User: I want to learn what makes a minibinder better against this target, a nuclear transport factor 2 family protein from Chitinophaga.
Target sequence: MQHPILLTACFLTLCLFSAQAQDADQNALRNHNADWIQAYPEKDTSVIARIAADDMVMISATGTRMSKKDLIRNVAKPVNPITSATIDNVDIRVRGNIGIVTAEVEFTIMVNGKETIVKNNYMDVYEKRDGRWIAIAAHVTRLSK
Starting binder, 66 residues: SEEREKKKKKVLQELIDLLKKIQEAKENGEDPSEAQKKFKKVEEFYIKNFGEDPNEFLASYVNFFK
How does this design sit?

Advisor: All structures and binding outcomes discussed here are computed; none has been measured in an experiment. In the model, the binder's helix 1 lies near the target's Val79 and Val111, with Leu19 on Val111 and Gln23 by Pro78 and Val79. Helix 3 runs along Ile109, Val111, Thr116 and Arg142. The C-terminal loop makes the broadest contacts: Phe65 sits among Tyr40, Ile82, Phe107, Ile109 and Val118, while Lys66 reaches Trp36, Tyr40 and Tyr122 and forms a salt bridge with Asp124.

User: The first step pairs p.Gln23Ser with p.Phe64Asp. What do the old residues do, and what follows?

Advisor: Gln23, in helix 1, hydrogen-bonds to the backbone of the target's Pro78 and packs against Val79. Phe64, in the C-terminal loop, covers Ser60, Thr64, Met66 and Asn74. The pair is favored by the calculation and becomes the parent sequence. Ser23 keeps only Val79, whereas Asp64 hydrogen-bonds to Ser60 and Thr62. A small acid probably suits these hydroxyls better than an aromatic ring, though the two mutations aren't separated.

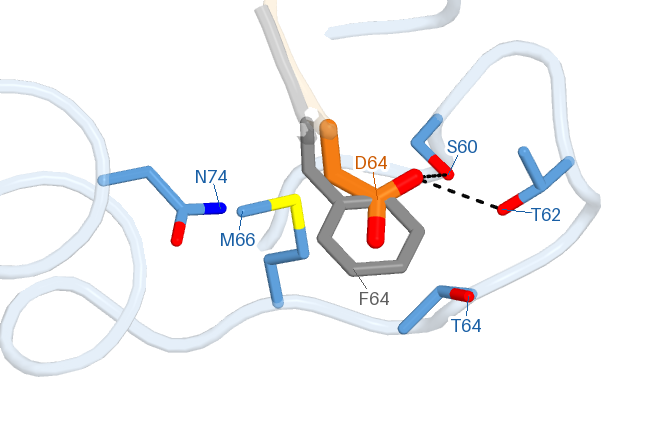
Close-up of p.Phe64Asp, with the old side chain in gray, the new one in orange, and the target's Ser60, Thr62, Thr64, Met66 and Asn74 in blue. In every panel, a dashed line is a polar contact in that particular model; the description keeps to bonds found in a majority of the models.

User: Next come p.Tyr61Gln and p.Lys66Ile on that parent.

Advisor: Tyr61, in helix 3, rests on the target's Thr62. Lys66 has its broad set of contacts, including the salt bridge with Asp124 and backbone hydrogen bonds to Tyr40 and Asn120. The calculation disfavors this step, so the parent sequence stays. Gln61 hardly meets Thr62, and Ile66 holds no stable contact at all. Isoleucine can't answer Asp124's charge, which may contribute, but the loss can't be assigned to either mutation.

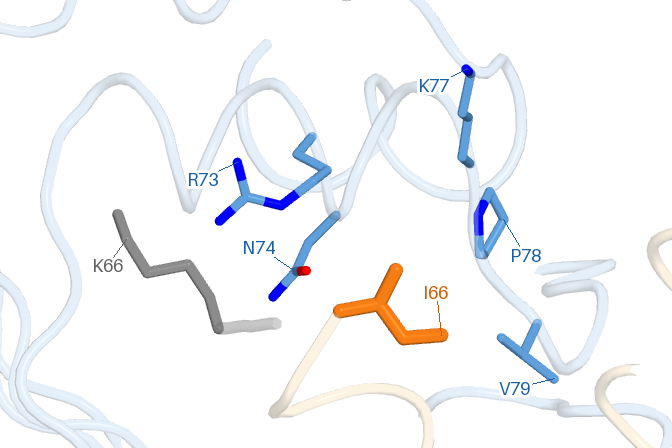
Close-up of p.Lys66Ile, with the old binder laid onto the new pose and the target's Arg73, Asn74, Lys77, Pro78 and Val79 drawn.

User: What about p.Asn55Thr alone?

Advisor: Asn55 is in helix 3 and packs against the target's Val111. Changing it is favored by the calculation, and Thr55 joins the parent sequence. It now touches Val111, Lys114 and Thr116. Threonine's methyl group likely suits this partly greasy patch better than asparagine's amide, and here a single mutation carries the whole effect.

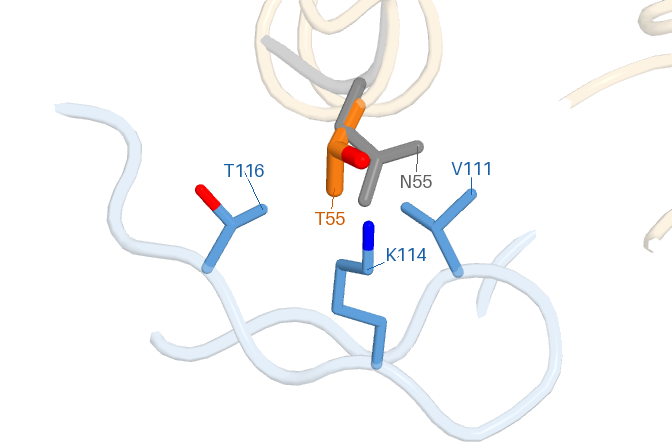
Close-up of p.Asn55Thr beside the target's Val111, Lys114 and Thr116.

User: Then p.Phe39Leu with p.Ala59Ser?

Advisor: Phe39, in helix 2, lies on the target's Asn112; Ala59, in helix 3, lies on Ile109. Together the changes are strongly disfavored by the calculation, and the parent sequence is kept. The model no longer places the binder reliably, so there are no new contacts to interpret. A polar serine facing Ile109 is one plausible problem, but the pair leaves the cause open.

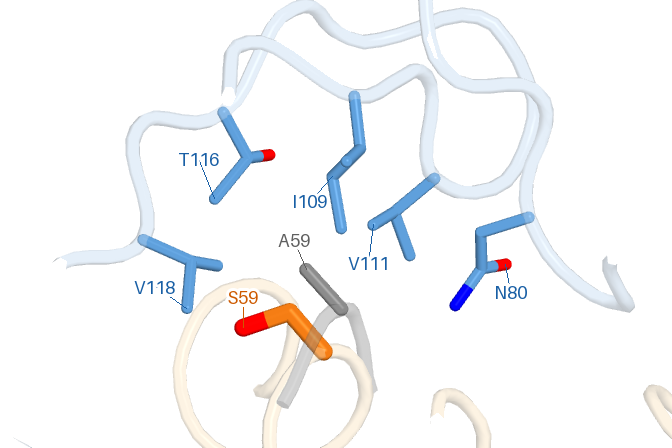
Close-up of p.Ala59Ser near the target's Asn80, Ile109, Val111, Thr116 and Val118.

User: The following step has four mutations: p.Gln36Leu, p.Ala59Asn, p.Phe65Val and p.Lys66Phe.

Advisor: Gln36, in helix 2, gives a backbone hydrogen bond to the target's Asn112. Ala59 touches Ile109, Phe65 fills the pocket around Phe107, and Lys66 pairs with Asp124. This set is strongly disfavored by the calculation and is dropped. Again the predicted placement can't be trusted. Phe66 gives up the positive charge facing Asp124, a possible factor among four.

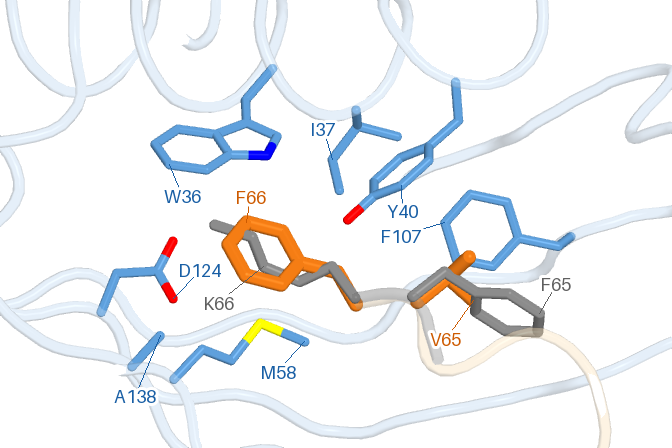
Close-up of p.Lys66Phe and p.Phe65Val with the target's Trp36, Ile37, Tyr40, Met58, Phe107, Asp124 and Ala138.

User: Now p.Thr55Asn and p.Asp64Phe, which put back two starting residues.

Advisor: In the parent, Thr55 touches the target's Val111, Lys114 and Thr116, and Asp64 hydrogen-bonds to Ser60 and Thr62. Reverting both is disfavored by the calculation, so neither is carried forward. Asn55 loses Lys114. Phe64 regains its packing on Thr64 and Asn74 but gives up the two side-chain hydrogen bonds, and the binder's Asp53 loses its salt bridge with Lys114. The result fits the earlier gain from Thr55; Phe64's own share remains unknown.

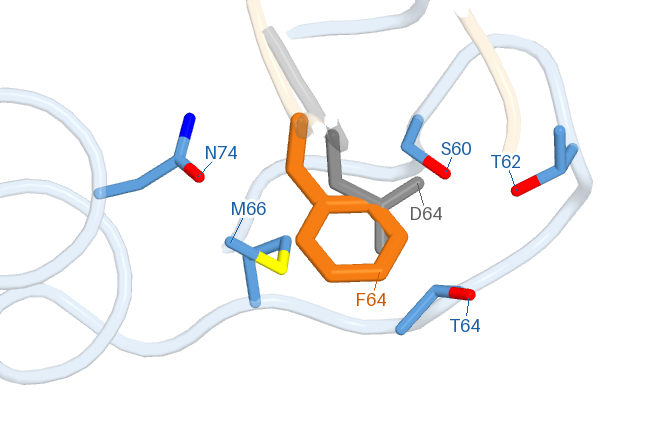
Close-up of p.Asp64Phe by the target's Ser60, Thr62, Thr64, Met66 and Asn74.

User: How does p.Ser60Tyr do?

Advisor: Ser60, in helix 3, packs against the target's Arg142. The larger residue is neutral in the calculation, and the parent sequence is unchanged. Tyr60 reaches Ala61, Val118, Asn120, Arg142 and Ser144, with hydrogen bonds to Asn120 and to the backbone of Lys119. The contacts don't explain why so much added contact brings no predicted gain.

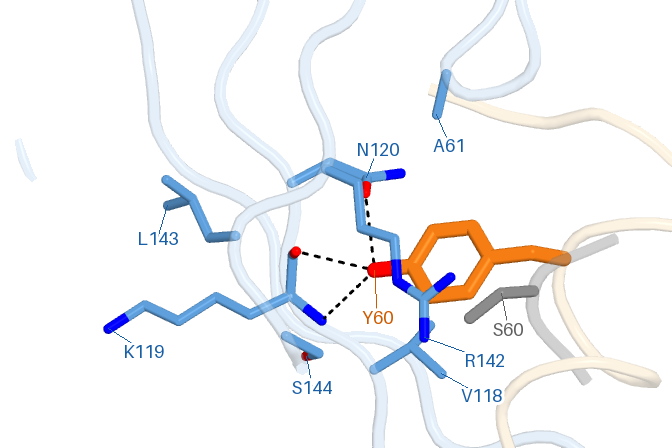
Close-up of p.Ser60Tyr among the target's Ala61, Val118, Lys119, Asn120, Arg142, Leu143 and Ser144.

User: And p.Leu19Ser with p.Lys40Asp?

Advisor: Leu19, in helix 1, packs against the target's Val111, while Lys40, in helix 2, only grazes Asn112. Strongly disfavored by the calculation, this pair is set aside. Ser19 makes little more than a passing contact with Val79, and Asp40 remains at the edge. Serine probably offers too little nonpolar surface here, although the charge reversal at position 40 isn't tested separately.

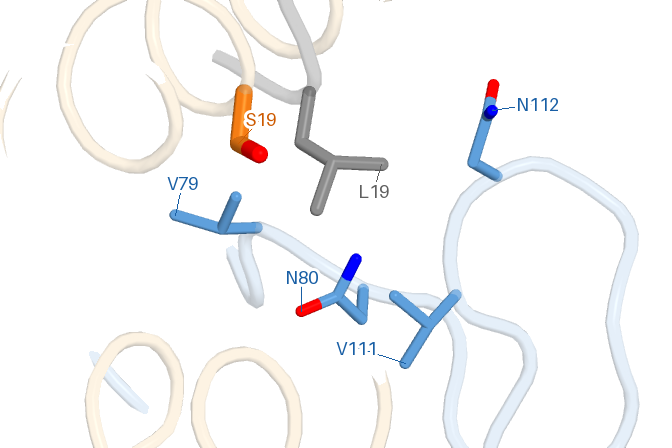
Close-up of p.Leu19Ser near the target's Val79, Asn80, Val111 and Asn112.

User: Another set of four: p.Glu27Arg, p.Phe39Met, p.Ala59Val and p.Lys66Glu.

Advisor: Glu27, in helix 1, forms a salt bridge with the target's Lys77. Phe39 sits on Asn112, Ala59 on Ile109, and Lys66 by Asp124. The set is strongly disfavored by the calculation, and the parent sequence holds. The binder shifts in its pose, and both Leu19 and Leu58 leave Val111. Arg27 lies near Arg73 and Glu66 near Asp124, so like charges probably repel at both sites; the individual costs can't be separated.

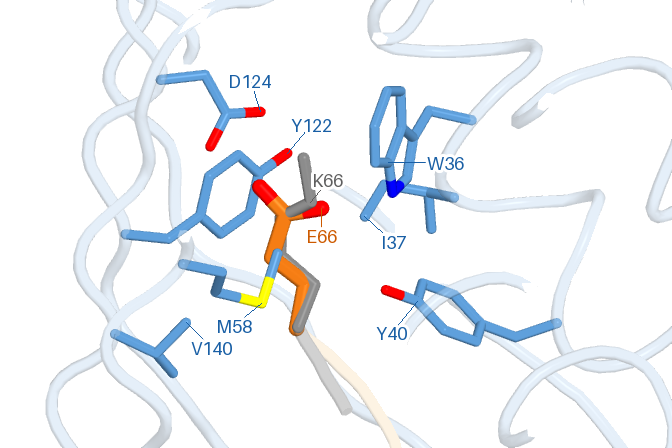
Close-up of p.Lys66Glu with the target's Trp36, Ile37, Tyr40, Met58, Tyr122, Asp124 and Val140.

User: Next, p.Glu27Asp together with p.Lys66Ile again.

Advisor: Glu27 still pairs with the target's Lys77, and Lys66 with Asp124. This combination is neutral in the calculation and isn't adopted. Asp27 keeps packing on Lys77 without the salt bridge. Ile66 stays in place this time, against Trp36, Tyr40, Met58, Tyr122, Asp124 and Val140. Its nonpolar side chain seems able to use the aromatic surroundings, so losing the lysine charge needn't be costly overall.

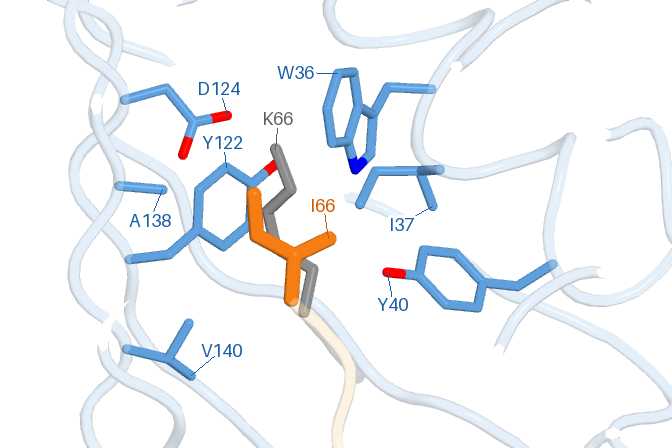
Close-up of p.Lys66Ile beside the target's Trp36, Ile37, Tyr40, Tyr122, Asp124, Ala138 and Val140.

User: What happens with p.Leu19Val and p.Tyr61Glu?

Advisor: Leu19 packs against the target's Val111; Tyr61 packs on and hydrogen-bonds to Arg142. Both mutations enter the parent sequence, since the step is favored by the calculation. Val19 moves its contact to Val79, and Glu61 forms a salt bridge with Arg142. Opposite charges offer a likely reason at position 61, but the gain belongs to the pair.

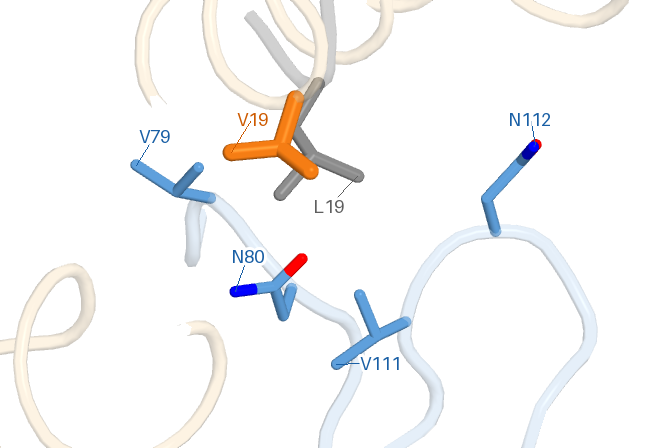
Close-up of p.Leu19Val near the target's Val79, Asn80, Val111 and Asn112.

User: On this parent, p.Phe57Glu and p.Lys66Ile?

Advisor: Phe57, in helix 3, has no lasting target contact, while Lys66 keeps its salt bridge with Asp124. The outcome is neutral in the calculation, so the parent sequence doesn't change. Glu57 gains a salt bridge with Arg142. Ile66 turns to Tyr40, Ile82, Phe107 and Ile109, while Gln36 loses its contacts with Asn112. Gains and losses may offset each other.

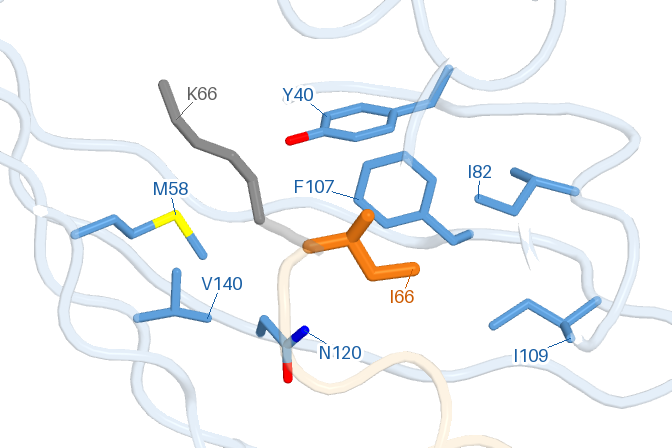
Close-up of p.Lys66Ile with the target's Tyr40, Met58, Ile82, Phe107, Ile109, Asn120 and Val140.

User: Does p.Leu58Val matter?

Advisor: Leu58, in helix 3, packs against the target's Val111 and gives a backbone hydrogen bond to Asn80. Shortening it is neutral in the calculation, and leucine stays. Val58 still packs on Val111, which probably preserves the main nonpolar contact, though the backbone bond and Glu61's salt bridge with Arg142 disappear.

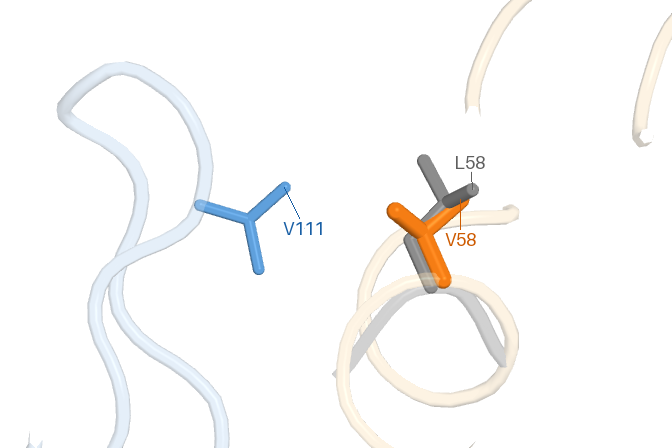
Close-up of p.Leu58Val against the target's Val111.

User: Then p.Val19His and p.Glu27Pro.

Advisor: Val19 rests on the target's Val79, and Glu27 holds Lys77 by a salt bridge. The two changes are strongly disfavored by the calculation and go no further. His19 actually gains a hydrogen bond to Asn80 and packing on Val111 and Asn112, but Pro27 touches nothing steadily. Proline tends to disrupt helices, a likely contributor, though the pair isn't split.

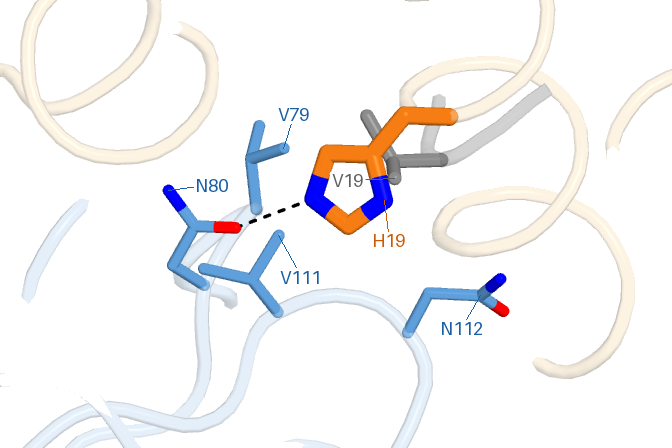
Close-up of p.Val19His by the target's Val79, Asn80, Val111 and Asn112.

User: Four more at once: p.Lys20Ile, p.Phe57Glu, p.Ser60Ala and p.Val62Thr.

Advisor: Lys20 just brushes the target's Val79, and Phe57 has no steady partner. Ser60 packs on Val118 and Arg142 and hydrogen-bonds to Arg142; Val62 packs on Val79. The set is favored by the calculation, and all four mutations are carried forward. Glu57 pairs with Arg142, as does the neighboring Glu56. Thr62 keeps Val79 and adds a hydrogen bond to Asn80, while Ala60 retains its packing. Added charge pairing may help, but no single mutation earns the credit.

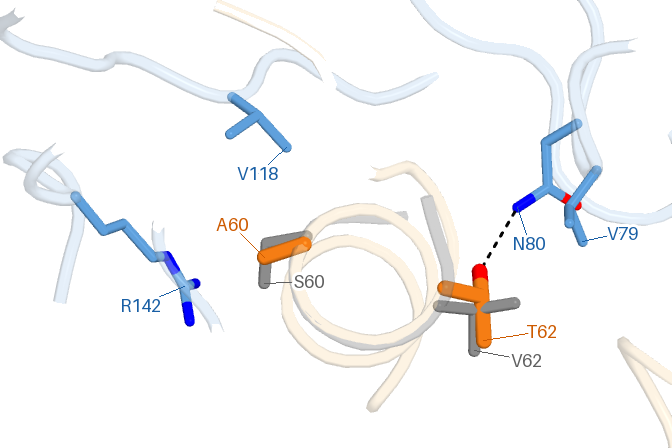
Close-up of p.Ser60Ala and p.Val62Thr with the target's Val79, Asn80, Val118 and Arg142.

User: And p.Asn63Ile by itself?

Advisor: Asn63, where helix 3 gives way to the loop, hydrogen-bonds to both the side chain and the backbone of the target's Asn80. Replacing it is disfavored by the calculation, and asparagine remains. Ile63 packs on Phe107 and Ile109 instead, but it can't form those side-chain hydrogen bonds, the likely reason for the loss.

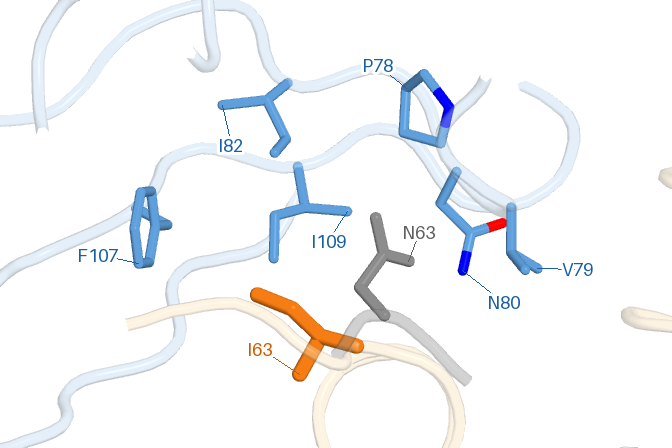
Close-up of p.Asn63Ile near the target's Pro78, Val79, Asn80, Ile82, Phe107 and Ile109.

User: Next are p.Ile22Tyr, p.Glu57Asp, p.Phe65Val and p.Lys66Leu.

Advisor: Ile22, in helix 1, scarcely meets the target's Asn112. Glu57 pairs with Arg142, Phe65 fills the pocket around Phe107, and Lys66 pairs with Asp124. Overall the set is neutral in the calculation and is left out. Asp57 keeps the salt bridge, Val65 retains only Tyr40 and Phe107, and Leu66 keeps most of lysine's packing. Similar charge and nonpolar character may explain the tolerance.

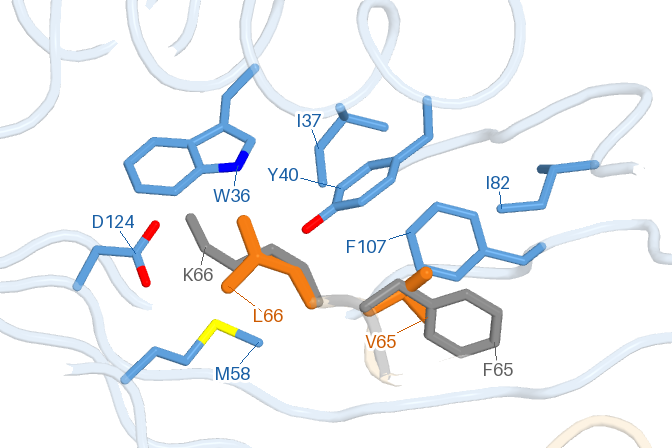
Close-up of p.Lys66Leu and p.Phe65Val with the target's Trp36, Ile37, Tyr40, Met58, Ile82, Phe107 and Asp124.

User: What of p.Glu27Ser, p.Asp53Gly, p.Phe65Lys and p.Lys66Asp?

Advisor: Glu27 bridges the target's Arg73 and Lys77, and Asp53, in the loop before helix 3, pairs with Lys114. Phe65 and Lys66 fill their usual sites. The step is strongly disfavored by the calculation, and the parent sequence stands. Ser27 and Gly53 lose their salt bridges, Lys65 puts a charge into a largely nonpolar pocket, and Asp66 sits near Asp124. Mismatched charge is the probable theme, without a ranking of the four.

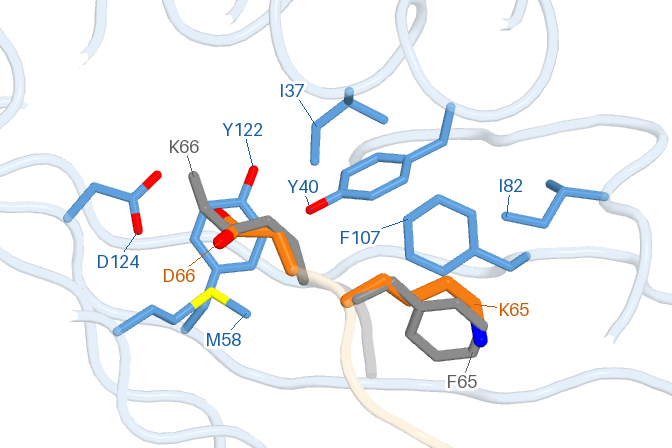
Close-up of p.Lys66Asp and p.Phe65Lys among the target's Ile37, Tyr40, Met58, Ile82, Phe107, Tyr122 and Asp124.

User: And p.Ala60Thr with p.Phe65Leu?

Advisor: Ala60 packs on the target's Val118 and Arg142; Phe65 touches Tyr40, Ile82, Phe107, Ile109 and Val118. The pair is neutral in the calculation and isn't taken up. Thr60 keeps Arg142, and Leu65 keeps everything except Val118. Leucine is also nonpolar, which probably lets it stand in for the ring.

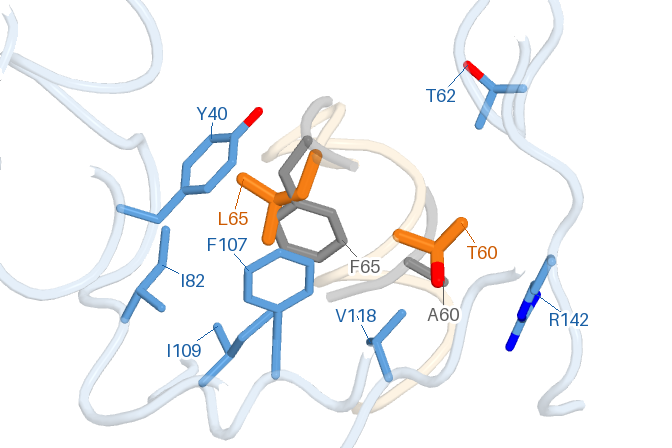
Close-up of p.Phe65Leu and p.Ala60Thr with the target's Tyr40, Thr62, Ile82, Phe107, Ile109, Val118 and Arg142.

User: Which sequence is best overall?

Advisor: The parent sequence set by the step with p.Lys20Ile, p.Phe57Glu, p.Ser60Ala and p.Val62Thr remains the best, and it is strongly favored over the start by the calculation.
Final binder: SEEREKKKKKVLQELIDLVIKISEAKENGEDPSEAQKKFKKVEEFYIKNFGEDPTEELAAETNDFK

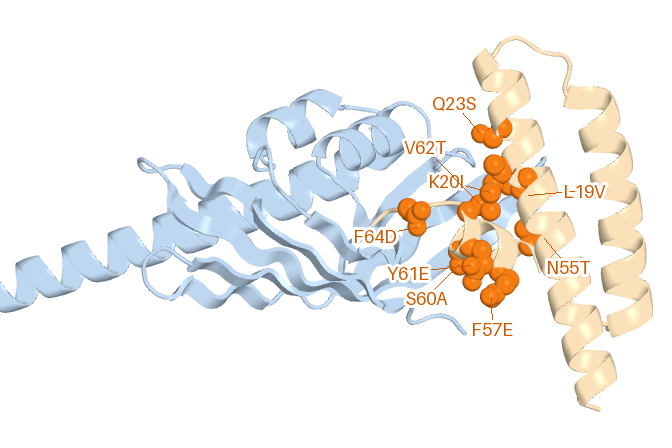
The whole final complex, with the target in pale blue, the binder in pale orange, and the side chains that differ from the start as orange spheres.

User: So what does this target want from a binder?

Advisor: The predictions favor a nonpolar residue at 65 for the pocket around Phe107; phenylalanine is kept, valine and leucine are tolerated within neutral sets, and lysine appears only in a strongly disfavored one. At 66, lysine matches Asp124. Isoleucine or leucine can be neutral, though isoleucine also appears in a disfavored pair, and acids occur only in strongly disfavored sets.

The clearest single-mutation lessons are threonine at 55, beside Val111 and Thr116, and asparagine at 63, for Asn80. Small alanine at 59 looks wise, since serine, asparagine and valine all occur in strongly disfavored sets. Position 19 appears to want valine or leucine rather than serine or histidine, and phenylalanine at 39 looks safer than leucine or methionine, again judged only from combinations.

Charge should complement the target: acids at 56, 57 and 61 face Arg142, Asp53 faces Lys114, and Glu27 faces Arg73 and Lys77. Aspartate at 27 is tolerated, while arginine, proline and serine come with strongly disfavored sets. Asp64 suits the hydroxyls of Ser60 and Thr62, though it is never tested alone. Above all, the predictions favor avoiding like charges near Asp124 or Arg73, and they don't equate more contacts with better binding: Tyr60 adds many and gains nothing.